# Antibody Fv mutations against an Actinomycetota response regulator transcription factor

Target, the response regulator (residues unprefixed): MATARDDQVEVIRLGRLEVRPREFVAAVDGRALQRTVREFQLLTALARRRDRIVTRQELYTAVWQRPFRSHERSVDVYVKRLRRKLKEALPGSELIHTHYGFGYRLSPSVSQLFHTAATDR

Starting Fv (heavy H: and light L:, each numbered sequentially): VH: QVQLVQSGAEVKKPGSSVKVSCKASGGSLSNALVSWVRQAPGQGLEWMGGILPKYRASNYAQKFQGRVTITADESSAYMELSSLRSEDTAVYYCATDDGTGETGGFDYWGQGTLVTVSS VL: DIQMTQSPSTLSASVGDRVTITCRASQNINDYLAWYQQKPGKAPNLLIYKASTLQTGVPSRFSGSGSGTEFTLTISSLQPDDLATYYCQQGYDGFTFGQGTKVEVK

A model of the two together, with the target as the first chain:
């Protein structure tokens, strides 16, 4: 039985985007993404839940660590900011997807999956 | 073109359950947002809930939470409403956004299924 | 749940008139709003999504505007085929329809 340790490096790769939560690093093609602490925390929360739809309530609770209220808009504001910064770093790619009525999803676009390996299935 | 075909009309007694089916003809529901919307006679549209099978995600209107269950397989979606009351008499529609809910509107609708709840 | 309120509930207009229907949300829903047309005995038909984007095949006399809490559907020149009930629908958190606006001919 394998033992998990706190000193293990966590690396989350979504195409050309790399997130290292414990090192506070977000990078595209090895170049640091310009972002605030709150933007990084939201990106990390999405990356840890990659390829799944995450509600605004779940994202708010994970990042702000407070109960979500129905008029809360912080998640939307920071998603918009992250989208802009990711689009600047990866023109023509959409990494954060809106699922109307449900929430947000972080997934690599087809254009980010130019690696020739057939292992992503 | 995808067409949504629903099961036939039903007459139910109060306290029972109904299960309405919605089949995609010529296509698949696996990549769609599938929702159920009802309309009581002479009344407006009322969203009940929906699912995104690709992402195993569901969301339900608060009014129906605990009474409605929406499921889907590759070609069909199902809505089951329990503890029926006379005010549940309505036409029930399935409706889809085949862009996985990324377009924000329901562009395909089934023909509707009349469910009548009476003693 | 987010509440959607339409006004007016019923509207009488003549062919050729400019018709305006308003939809108000109980909270900010960004531009996550769709408009539908429903004729008696038929399923609803999507007209507009994302507040202002016209669905393919919908006549250009239909337009949508607004963001946040207040939205408008406009028919620039009412035609006989436009006699129907119109619904708005938010898609910010779950989905909620307005109560509908019935458009009738004078």
């Amino acid at each position: 039985m394998a033992t998990a340790r706190d000193d293990q490096v966590e690396v989350i790769r979504l195409g050309r985007l790399e997130v290292r939560p414990r090192e506070f690093v977000a990078a595209v093609d090895g170049r640091a993404l310009q972002r605030t602490v709150r933007e990084f925390q939201l990106l990390t929360a999405l990356a840890r839940r990659r390829d799944r739809i995450v509600t605004r309530q779940e994202l708010y609770t994970a990042v702000w660590q407070r109960p979500f209220r129905s008029h809360e808009r912080s998640v939307d504001v920071y998603v918009k900011r992250l989208r802009r910064k990711l689009k600047e770093a990866l023109p023509g790619s959409e990494l954060i997807h809106t699922h109307y009525g449900f929430g947000y999803r972080l997934s690599p676009s087809v254009s980010q999956l130019f690696h020739t390996a057939a292992t992503d299935r | 073109q995808v067409q949504l075909v629903q099961s036939g009309a039903e007459v139910k007694k109060p306290g029972s359950s109904v299960k309405v089916s919605c089949k995609a003809s010529g296509g698949s529901l696996s990549n769609a947002l599938v929702s159920w919307v009802r309309q009581a006679p002479g009344q407006g549209l009322e969203w009940m809930g929906g699912i995104l099978p690709k992402y195993r995600a569901s969301n339900y209107a608060q009014k129906f939470q605990g009474r409605v269950t929406i499921t889907a397989d590759e070609s069909s979606a199902y809505m089951e409403l329990s503890s029926l009351r006379s005010e549940d008499t309505a036409v029930y529609y399935c409706a889809t956004d085949d862009g996985t809910g990324e377009t924000g509107g329901f562009d395909y609708w089934g023909q509707g299924t009349l469910v009548t709840v009476s003693s | 749940d987010i509440q959607m309120t339409q006004s007016p509930s019923t509207l009488s207009a003549s062919v050729g008139d400019r018709v305006t229907i308003t939809c108000r949300a109980s909270q900010n829903i960004n531009d996550y709003l769709a408009w539908y047309q429903q004729k008696p005995g038929k399923a609803p038909n999507l007209l507009i999504y994302k507040a202002s984007t016209l669905q393919t095949g919908v006549p250009s006399r239909f337009s949508g505007s607004g963001s946040g809490t207040e939205f408008t559907l406009t028919i620039s020149s009412l035609q006989p085929d436009d006699l129907a009930t119109y619904y708005c629908q938010q898609g910010y958190d779950g989905f909620t329809f307005g109560q509908g606006t019935k458009v009738e001919v004078k």

All structures and binding effects described here are computed, not measured.

Mutant 1. H:Gly101Tyr + L:Tyr32His + L:Phe95Tyr changes three neighbors of target Tyr100. H:Gly101 hydrogen-bonds to its backbone, while L:Tyr32 and L:Phe95 pack against it. The model suggests that these mutations leave affinity far lower than before. No reliable pose emerges, so contacts cannot explain the loss.

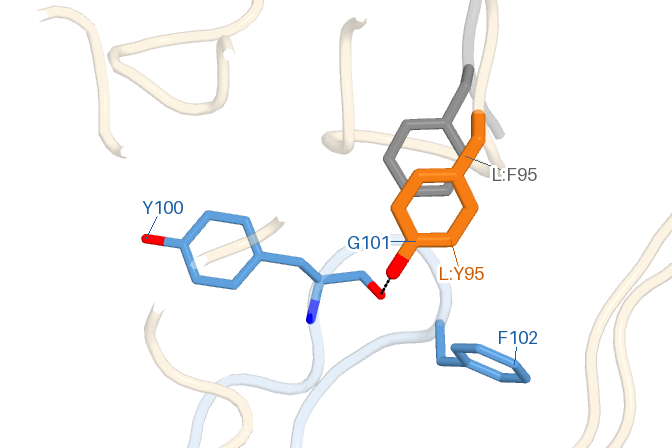
L:Phe95Tyr beside target Tyr100, Gly101 and Phe102, with the old side chain gray, the new one orange and the target blue. In every panel, a dashed line is a polar contact in that particular model; the text counts only contacts that most of the models share.

Mutant 2. L:Gly91Asn adds a side chain where glycine shares a backbone hydrogen bond with target Gly101. With this mutation, the complex is predicted to form more readily, and the mutant becomes the baseline. L:Asn91 keeps the bond and rests against Tyr100, while L:Phe95 gains contact with Phe102. The added packing probably outweighs the heavy chain's lost hydrogen bonds to target His97, His99 and Tyr100.

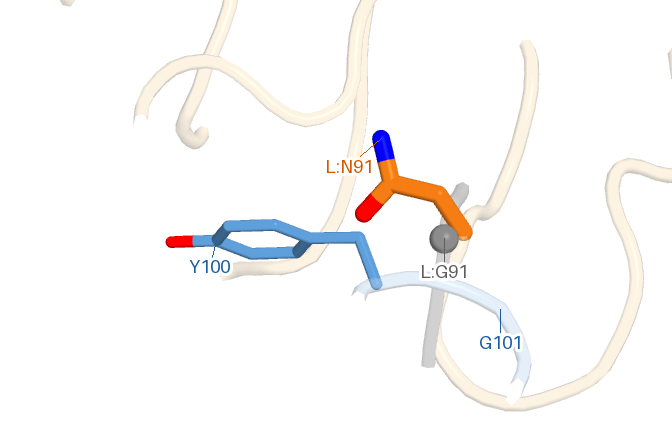
L:Gly91Asn with target Tyr100 and Gly101.

Mutant 3. In H:Asn59Arg + H:Gly101Gln + L:Phe95Gln, the original asparagine bonds to the target's Gly101 backbone, the glycine grazes Thr98 and Tyr100, and the phenylalanine covers Tyr100 through Phe102. The predicted effect on binding is unfavorable. H:Arg59 keeps its predecessor's contacts and H:Gln101 stays peripheral. L:Gln95 trades aromatic packing for a hydrogen bond to the Tyr100 backbone, possibly a poor exchange.

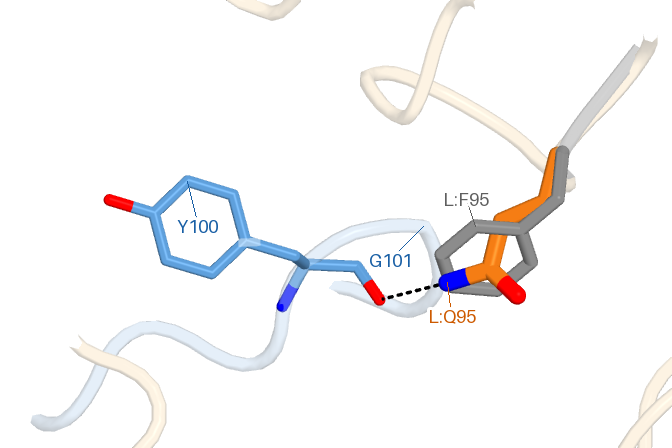
L:Phe95Gln near target Tyr100 and Gly101, with the old binder overlaid on the new pose.

Mutant 4. L:Gln27Phe + L:Asn91Asp + L:Asp93Lys replaces residues touching target His71, Tyr100 and, faintly, Gly101, respectively. Next to the baseline, this mutant is predicted to bind far worse. L:Phe27 shifts to Ser70, and the other two keep their contacts. These small differences explain little, though burying a charge against Tyr100 may be costly.

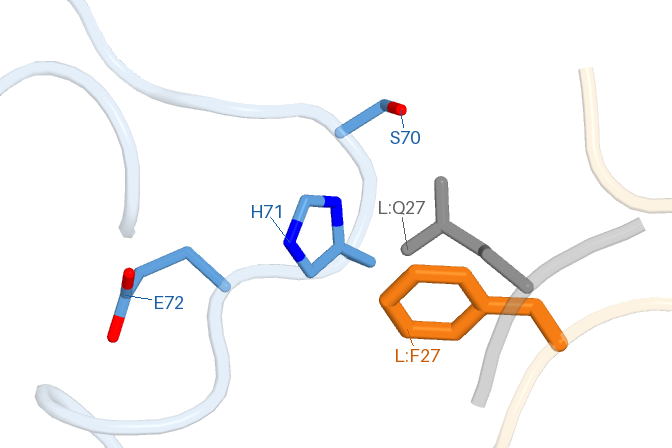
L:Gln27Phe beside target Ser70, His71 and Glu72.

Mutant 5. H:Ala57Pro + L:Asn91Tyr + L:Gly94Asp alters an alanine lying against target Phe102 and two residues bonded to the Gly101 backbone. If these mutations are made, the Fv is expected to bind far worse. Both backbone bonds survive, but H:Pro57 hardly reaches Phe102, and H:Asn59 loses its own bond to Gly101. Proline may distort CDR-H2, although its effect is not isolated.

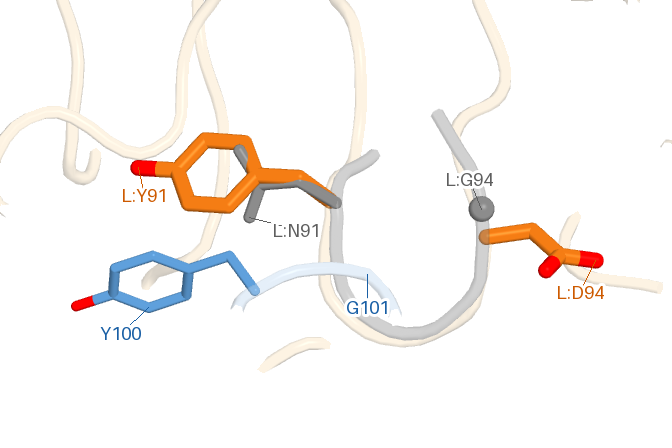
L:Asn91Tyr + L:Gly94Asp with target Tyr100 and Gly101.

Mutant 6. L:Gln27Asn + L:Gly94Leu + L:Phe95His changes a contact with target His71, a backbone partner of Gly101 and the ring covering Tyr100 through Phe102. The model suggests that affinity falls far below the baseline's. It cannot place the Fv with confidence, so the cause remains unknown.

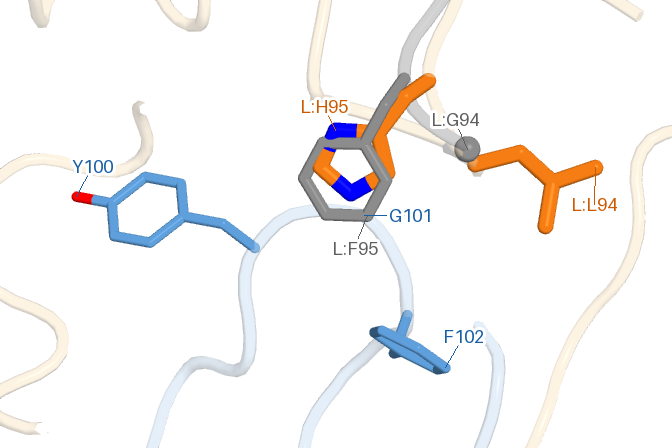
L:Gly94Leu + L:Phe95His near target Tyr100, Gly101 and Phe102, overlaid on the earlier design's pose.

Mutant 7. H:Tyr55Lys + H:Gly104Leu + L:Asn91Ser removes a tyrosine that lies across target Ile53, His99 and Arg105 and hydrogen-bonds to that arginine. The other two residues border Tyr100. With these mutations, the complex is predicted to form far less readily. There is no dependable pose, so repulsion between H:Lys55 and Arg105 is only a possibility.

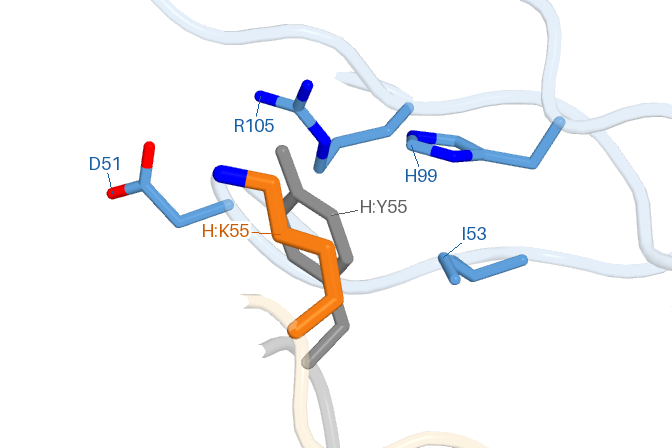
H:Tyr55Lys with target Asp51, Ile53, His99 and Arg105.

Mutant 8. L:Tyr32Phe takes the hydroxyl off a ring packed against target Thr98 and Tyr100. The computed effect on binding is roughly neutral, and the baseline keeps tyrosine. Phenylalanine makes the same contacts, suggesting that the ring does the work here.

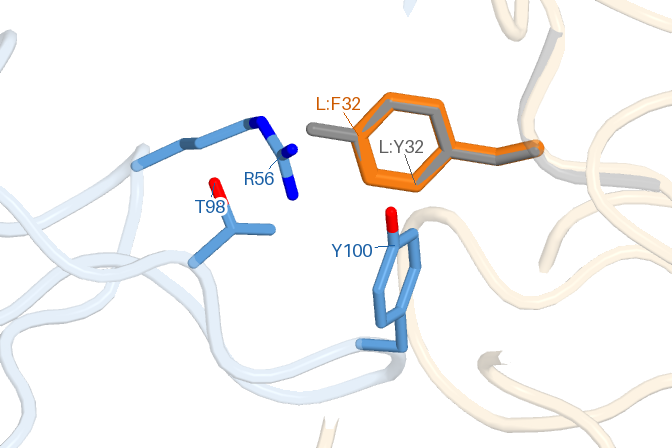
L:Tyr32Phe near target Arg56, Thr98 and Tyr100, with the old binder overlaid on the new pose.

Mutant 9. L:Tyr92Phe takes the hydroxyl off a residue that packs against and hydrogen-bonds to target Arg56 and Asp76, both in helices. Next to the baseline, this mutant is predicted to bind worse. The packing and a backbone bond to Arg56 remain, but the side-chain hydrogen bonds disappear. Unlike the hydroxyl of L:Tyr32, this one has charged partners, which probably explains its value.

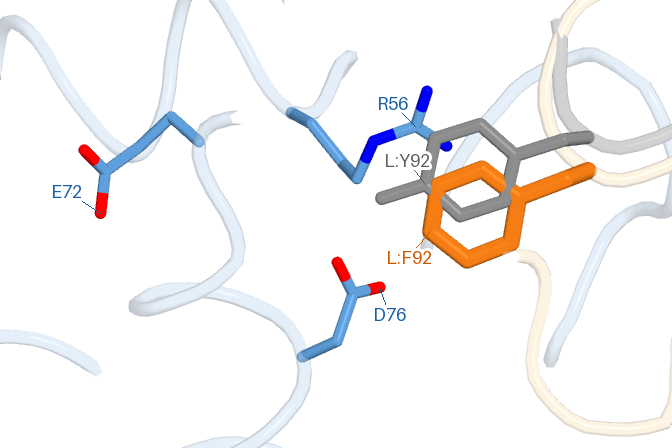
L:Tyr92Phe with target Arg56, Glu72 and Asp76.

Mutant 10. H:Tyr55Glu + H:Ala57Val + H:Thr103Val changes the ring spanning target Ile53, His99 and Arg105, the alanine on Phe102 and a threonine skimming Tyr100. If these mutations are made, the Fv is expected to bind far worse. H:Glu55 forms a salt bridge with Arg105 but no longer packs against it or His99. H:Val57 reaches Ile53, and L:Tyr32 bonds to Tyr104. These gains may not repay the loss of the broad aromatic surface.

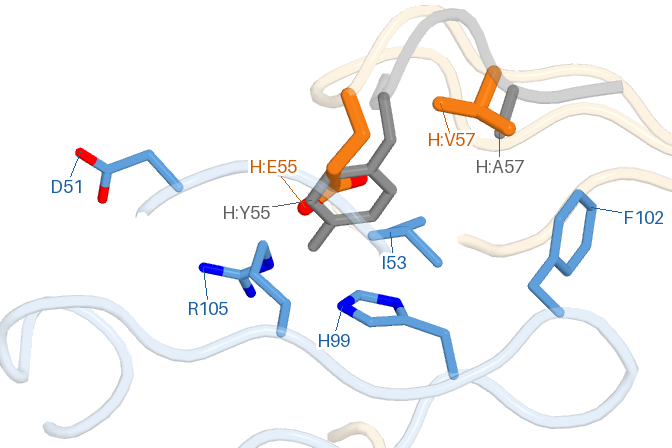
H:Tyr55Glu + H:Ala57Val with target Ile53, His99, Phe102 and Arg105.

Mutant 11. In H:Leu52Val + L:Asn30Asp + L:Tyr32Phe, the original leucine touches target His99 and Phe102, the asparagine hydrogen-bonds to Arg73 and Asp76, and the tyrosine meets Thr98 and Tyr100. The model suggests that affinity ends up higher, and all three mutations enter the baseline. H:Val52 exchanges His99 for Ile53, which H:Ala57 now also touches, and L:Asp30 forms a salt bridge with Arg73. Since L:Tyr32Phe alone is about neutral, the gain probably comes from the charge pair, the hydrophobic repacking or both.

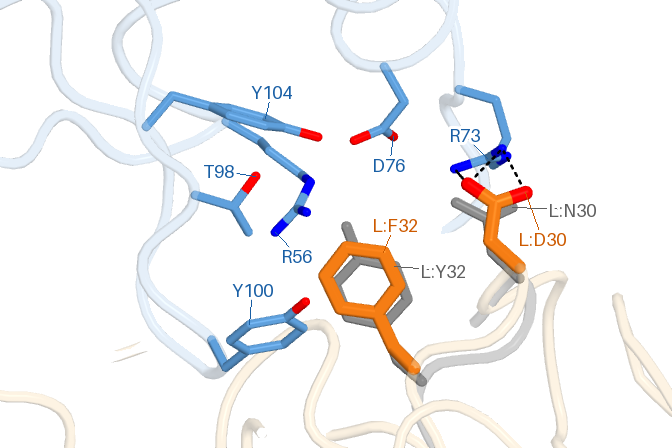
L:Asn30Asp + L:Tyr32Phe with target Arg73, Asp76, Thr98 and Tyr100.

Mutant 12. H:Gly50Pro + H:Ala57Ser + L:Asn28Ser affects a glycine at the edge of target Phe102, the alanine on Ile53 and Phe102, and an asparagine against Arg73. With these mutations, the complex is predicted to form far less readily. H:Pro50 meets Phe102 and L:Ser28 bonds to Arg73, but H:Ser57 loses Ile53 and L:Tyr92 loses a bond to Arg56. H:Leu33 and L:Phe95 both leave Phe102, so a disrupted pocket around that ring is a plausible cause.

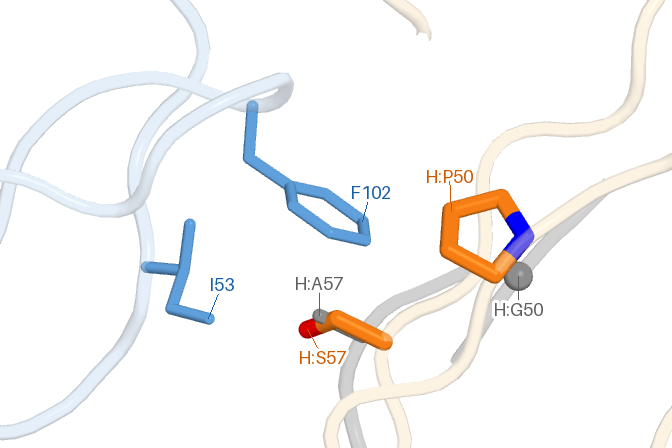
H:Gly50Pro + H:Ala57Ser beside target Ile53 and Phe102.

Mutant 13. H:Leu33Val + H:Ile51Thr + L:Gly94Asn changes a leucine against target Phe102, an isoleucine scarcely touching it and a backbone partner of Gly101. The predicted effect on binding is unfavorable. The mutated positions keep their contacts and H:Tyr55 gains Asp51, but H:Ala57 loses Ile53, L:Phe32 loses Thr98 and L:Phe95 loses Phe102. The cost seems to lie in looser packing nearby.

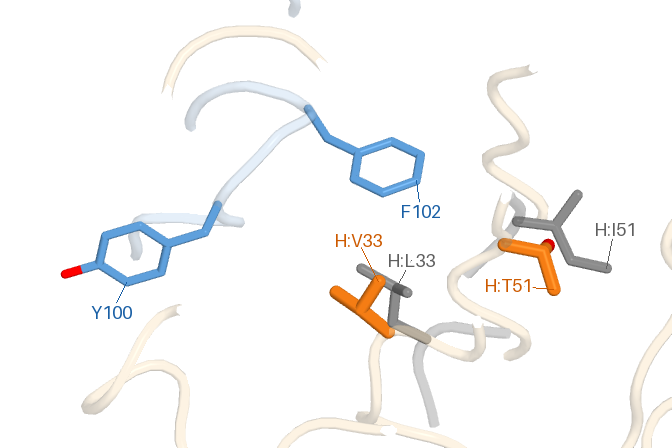
H:Leu33Val + H:Ile51Thr with target Tyr100 and Phe102.

Mutant 14. H:Asn59Val + H:Gly104Val + L:Tyr92Lys replaces an asparagine bonded to target Gly101, a glycine brushing Tyr100 and the tyrosine bridging Arg56 and Asp76. Next to the baseline, this mutant is predicted to bind far worse. L:Lys92 pairs with Asp76 but lacks the ring's packing, and H:Val59 cannot make the side-chain bond to Gly101. H:Val104 meets Tyr100 as L:Asn91 leaves it, and light-chain contacts with Ser70 and Thr98 also go. Any of these losses could contribute.

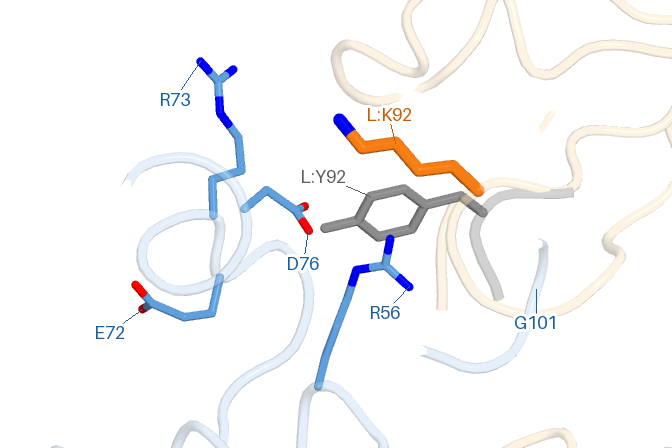
L:Tyr92Lys with target Arg56, Glu72, Arg73 and Asp76.

Mutant 15. H:Asp98Glu + H:Thr100Asn + L:Gly94Ser changes two CDR-H3 residues with no persistent target contact and a glycine bonded to the target's Gly101 backbone. If these mutations are made, the Fv is expected to bind better, and all three join the baseline. L:Ser94 keeps its bond. The backbones of H:Asn100 and H:Gly101 now bond to His99 and Tyr100, respectively, and H:Glu102 bonds to and packs against His97. This restores the hydrogen bonds lost in mutant 2, perhaps by reseating CDR-H3, though no single mutation can be credited.

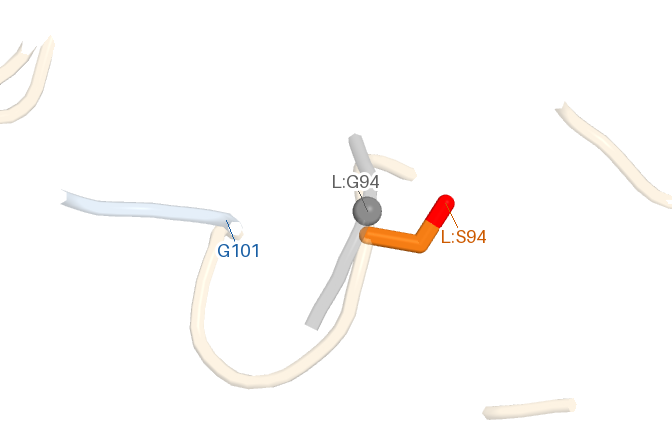
L:Gly94Ser beside target Gly101.

Mutant 16. H:Glu102Asp shortens a side chain that hydrogen-bonds to target His97, packs against His97 and His99, and forms a salt bridge with Arg105. The model suggests that this leaves affinity lower than before. H:Asp102 loses all these contacts and only grazes Thr98 and Tyr100. The charge is unchanged, so reach is the likely problem.

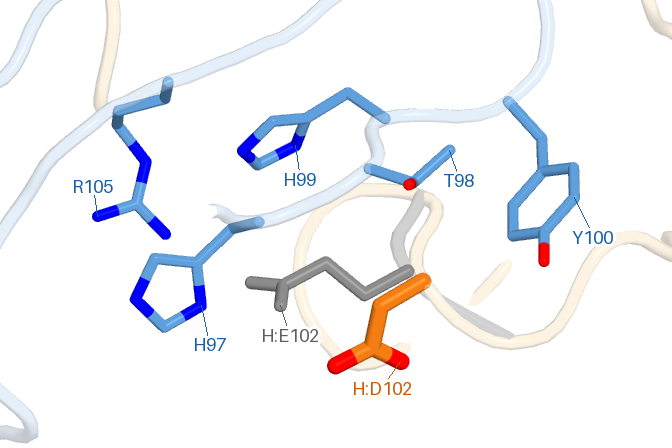
H:Glu102Asp with target His97, Thr98, His99, Tyr100 and Arg105.

Mutant 17. H:Tyr55Phe + H:Gly101Leu + H:Gly104Asp changes the tyrosine hydrogen-bonded to target Arg105 and two glycines, one bonded to the Tyr100 backbone and one just brushing that residue. With these mutations, the complex is predicted to form far less readily. The pose is too uncertain to show why, although CDR-H3 may need glycine's small size or flexibility.

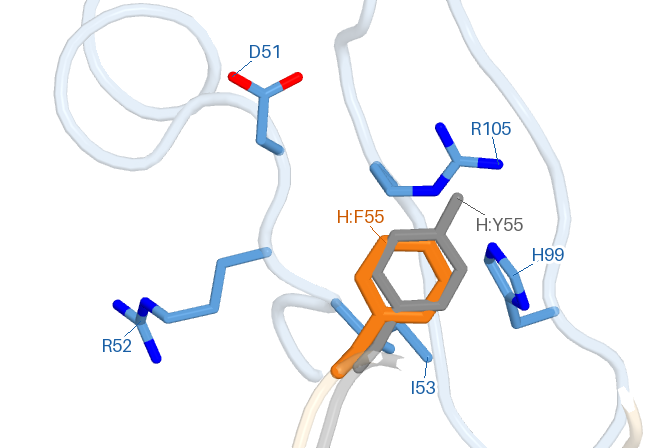
H:Tyr55Phe with target Asp51, Ile53, His99 and Arg105.

The best design is mutant 15, which carries H:Leu52Val + H:Asp98Glu + H:Thr100Asn + L:Asn30Asp + L:Tyr32Phe + L:Gly91Asn + L:Gly94Ser. It is predicted to bind far better than the starting Fv, and its interface is modelled with confidence.

Final Fv: VH: QVQLVQSGAEVKKPGSSVKVSCKASGGSLSNALVSWVRQAPGQGLEWMGGIVPKYRASNYAQKFQGRVTITADESSAYMELSSLRSEDTAVYYCATDEGNGETGGFDYWGQGTLVTVSS VL: DIQMTQSPSTLSASVGDRVTITCRASQNIDDFLAWYQQKPGKAPNLLIYKASTLQTGVPSRFSGSGSGTEFTLTISSLQPDDLATYYCQQNYDSFTFGQGTKVEVK

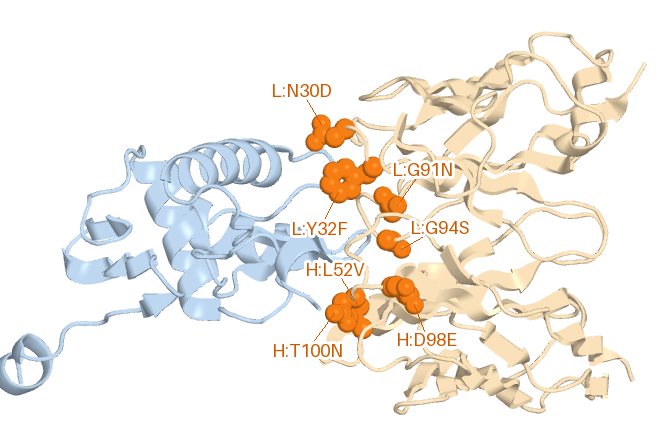
The final complex, with the target pale blue, the Fv pale orange and side chains that differ from the start as orange spheres.

The predictions favor a binder that grips the backbone of target His99 through Gly101 with hydrogen bonds and surrounds the rings of Tyr100 and Phe102. Tyr100 takes an aromatic residue at L:32 and asparagine at L:91. Phe102 takes the nonpolar H:Leu33, H:Val52 and H:Ala57, with L:Phe95 spanning both rings and H:Asn59 bonding to Gly101.

Around this core, the predictions favor glutamate at H:102 to reach His97 and Arg105, and tyrosine at L:92 to hydrogen-bond to Asp76. Single mutations support both choices, as they do L:Asn91. Evidence for tyrosine at H:55, a small residue at L:94 and aspartate at L:30, which pairs with Arg73 and Lys80 in the final model, comes only from combinations.

The changes most clearly disfavored are shortening H:Glu102 and removing the L:Tyr92 hydroxyl. With less certainty, the predictions also argue against trading interface rings for charged or polar side chains, putting proline in CDR-H2, and enlarging H:Gly101 or H:Gly104.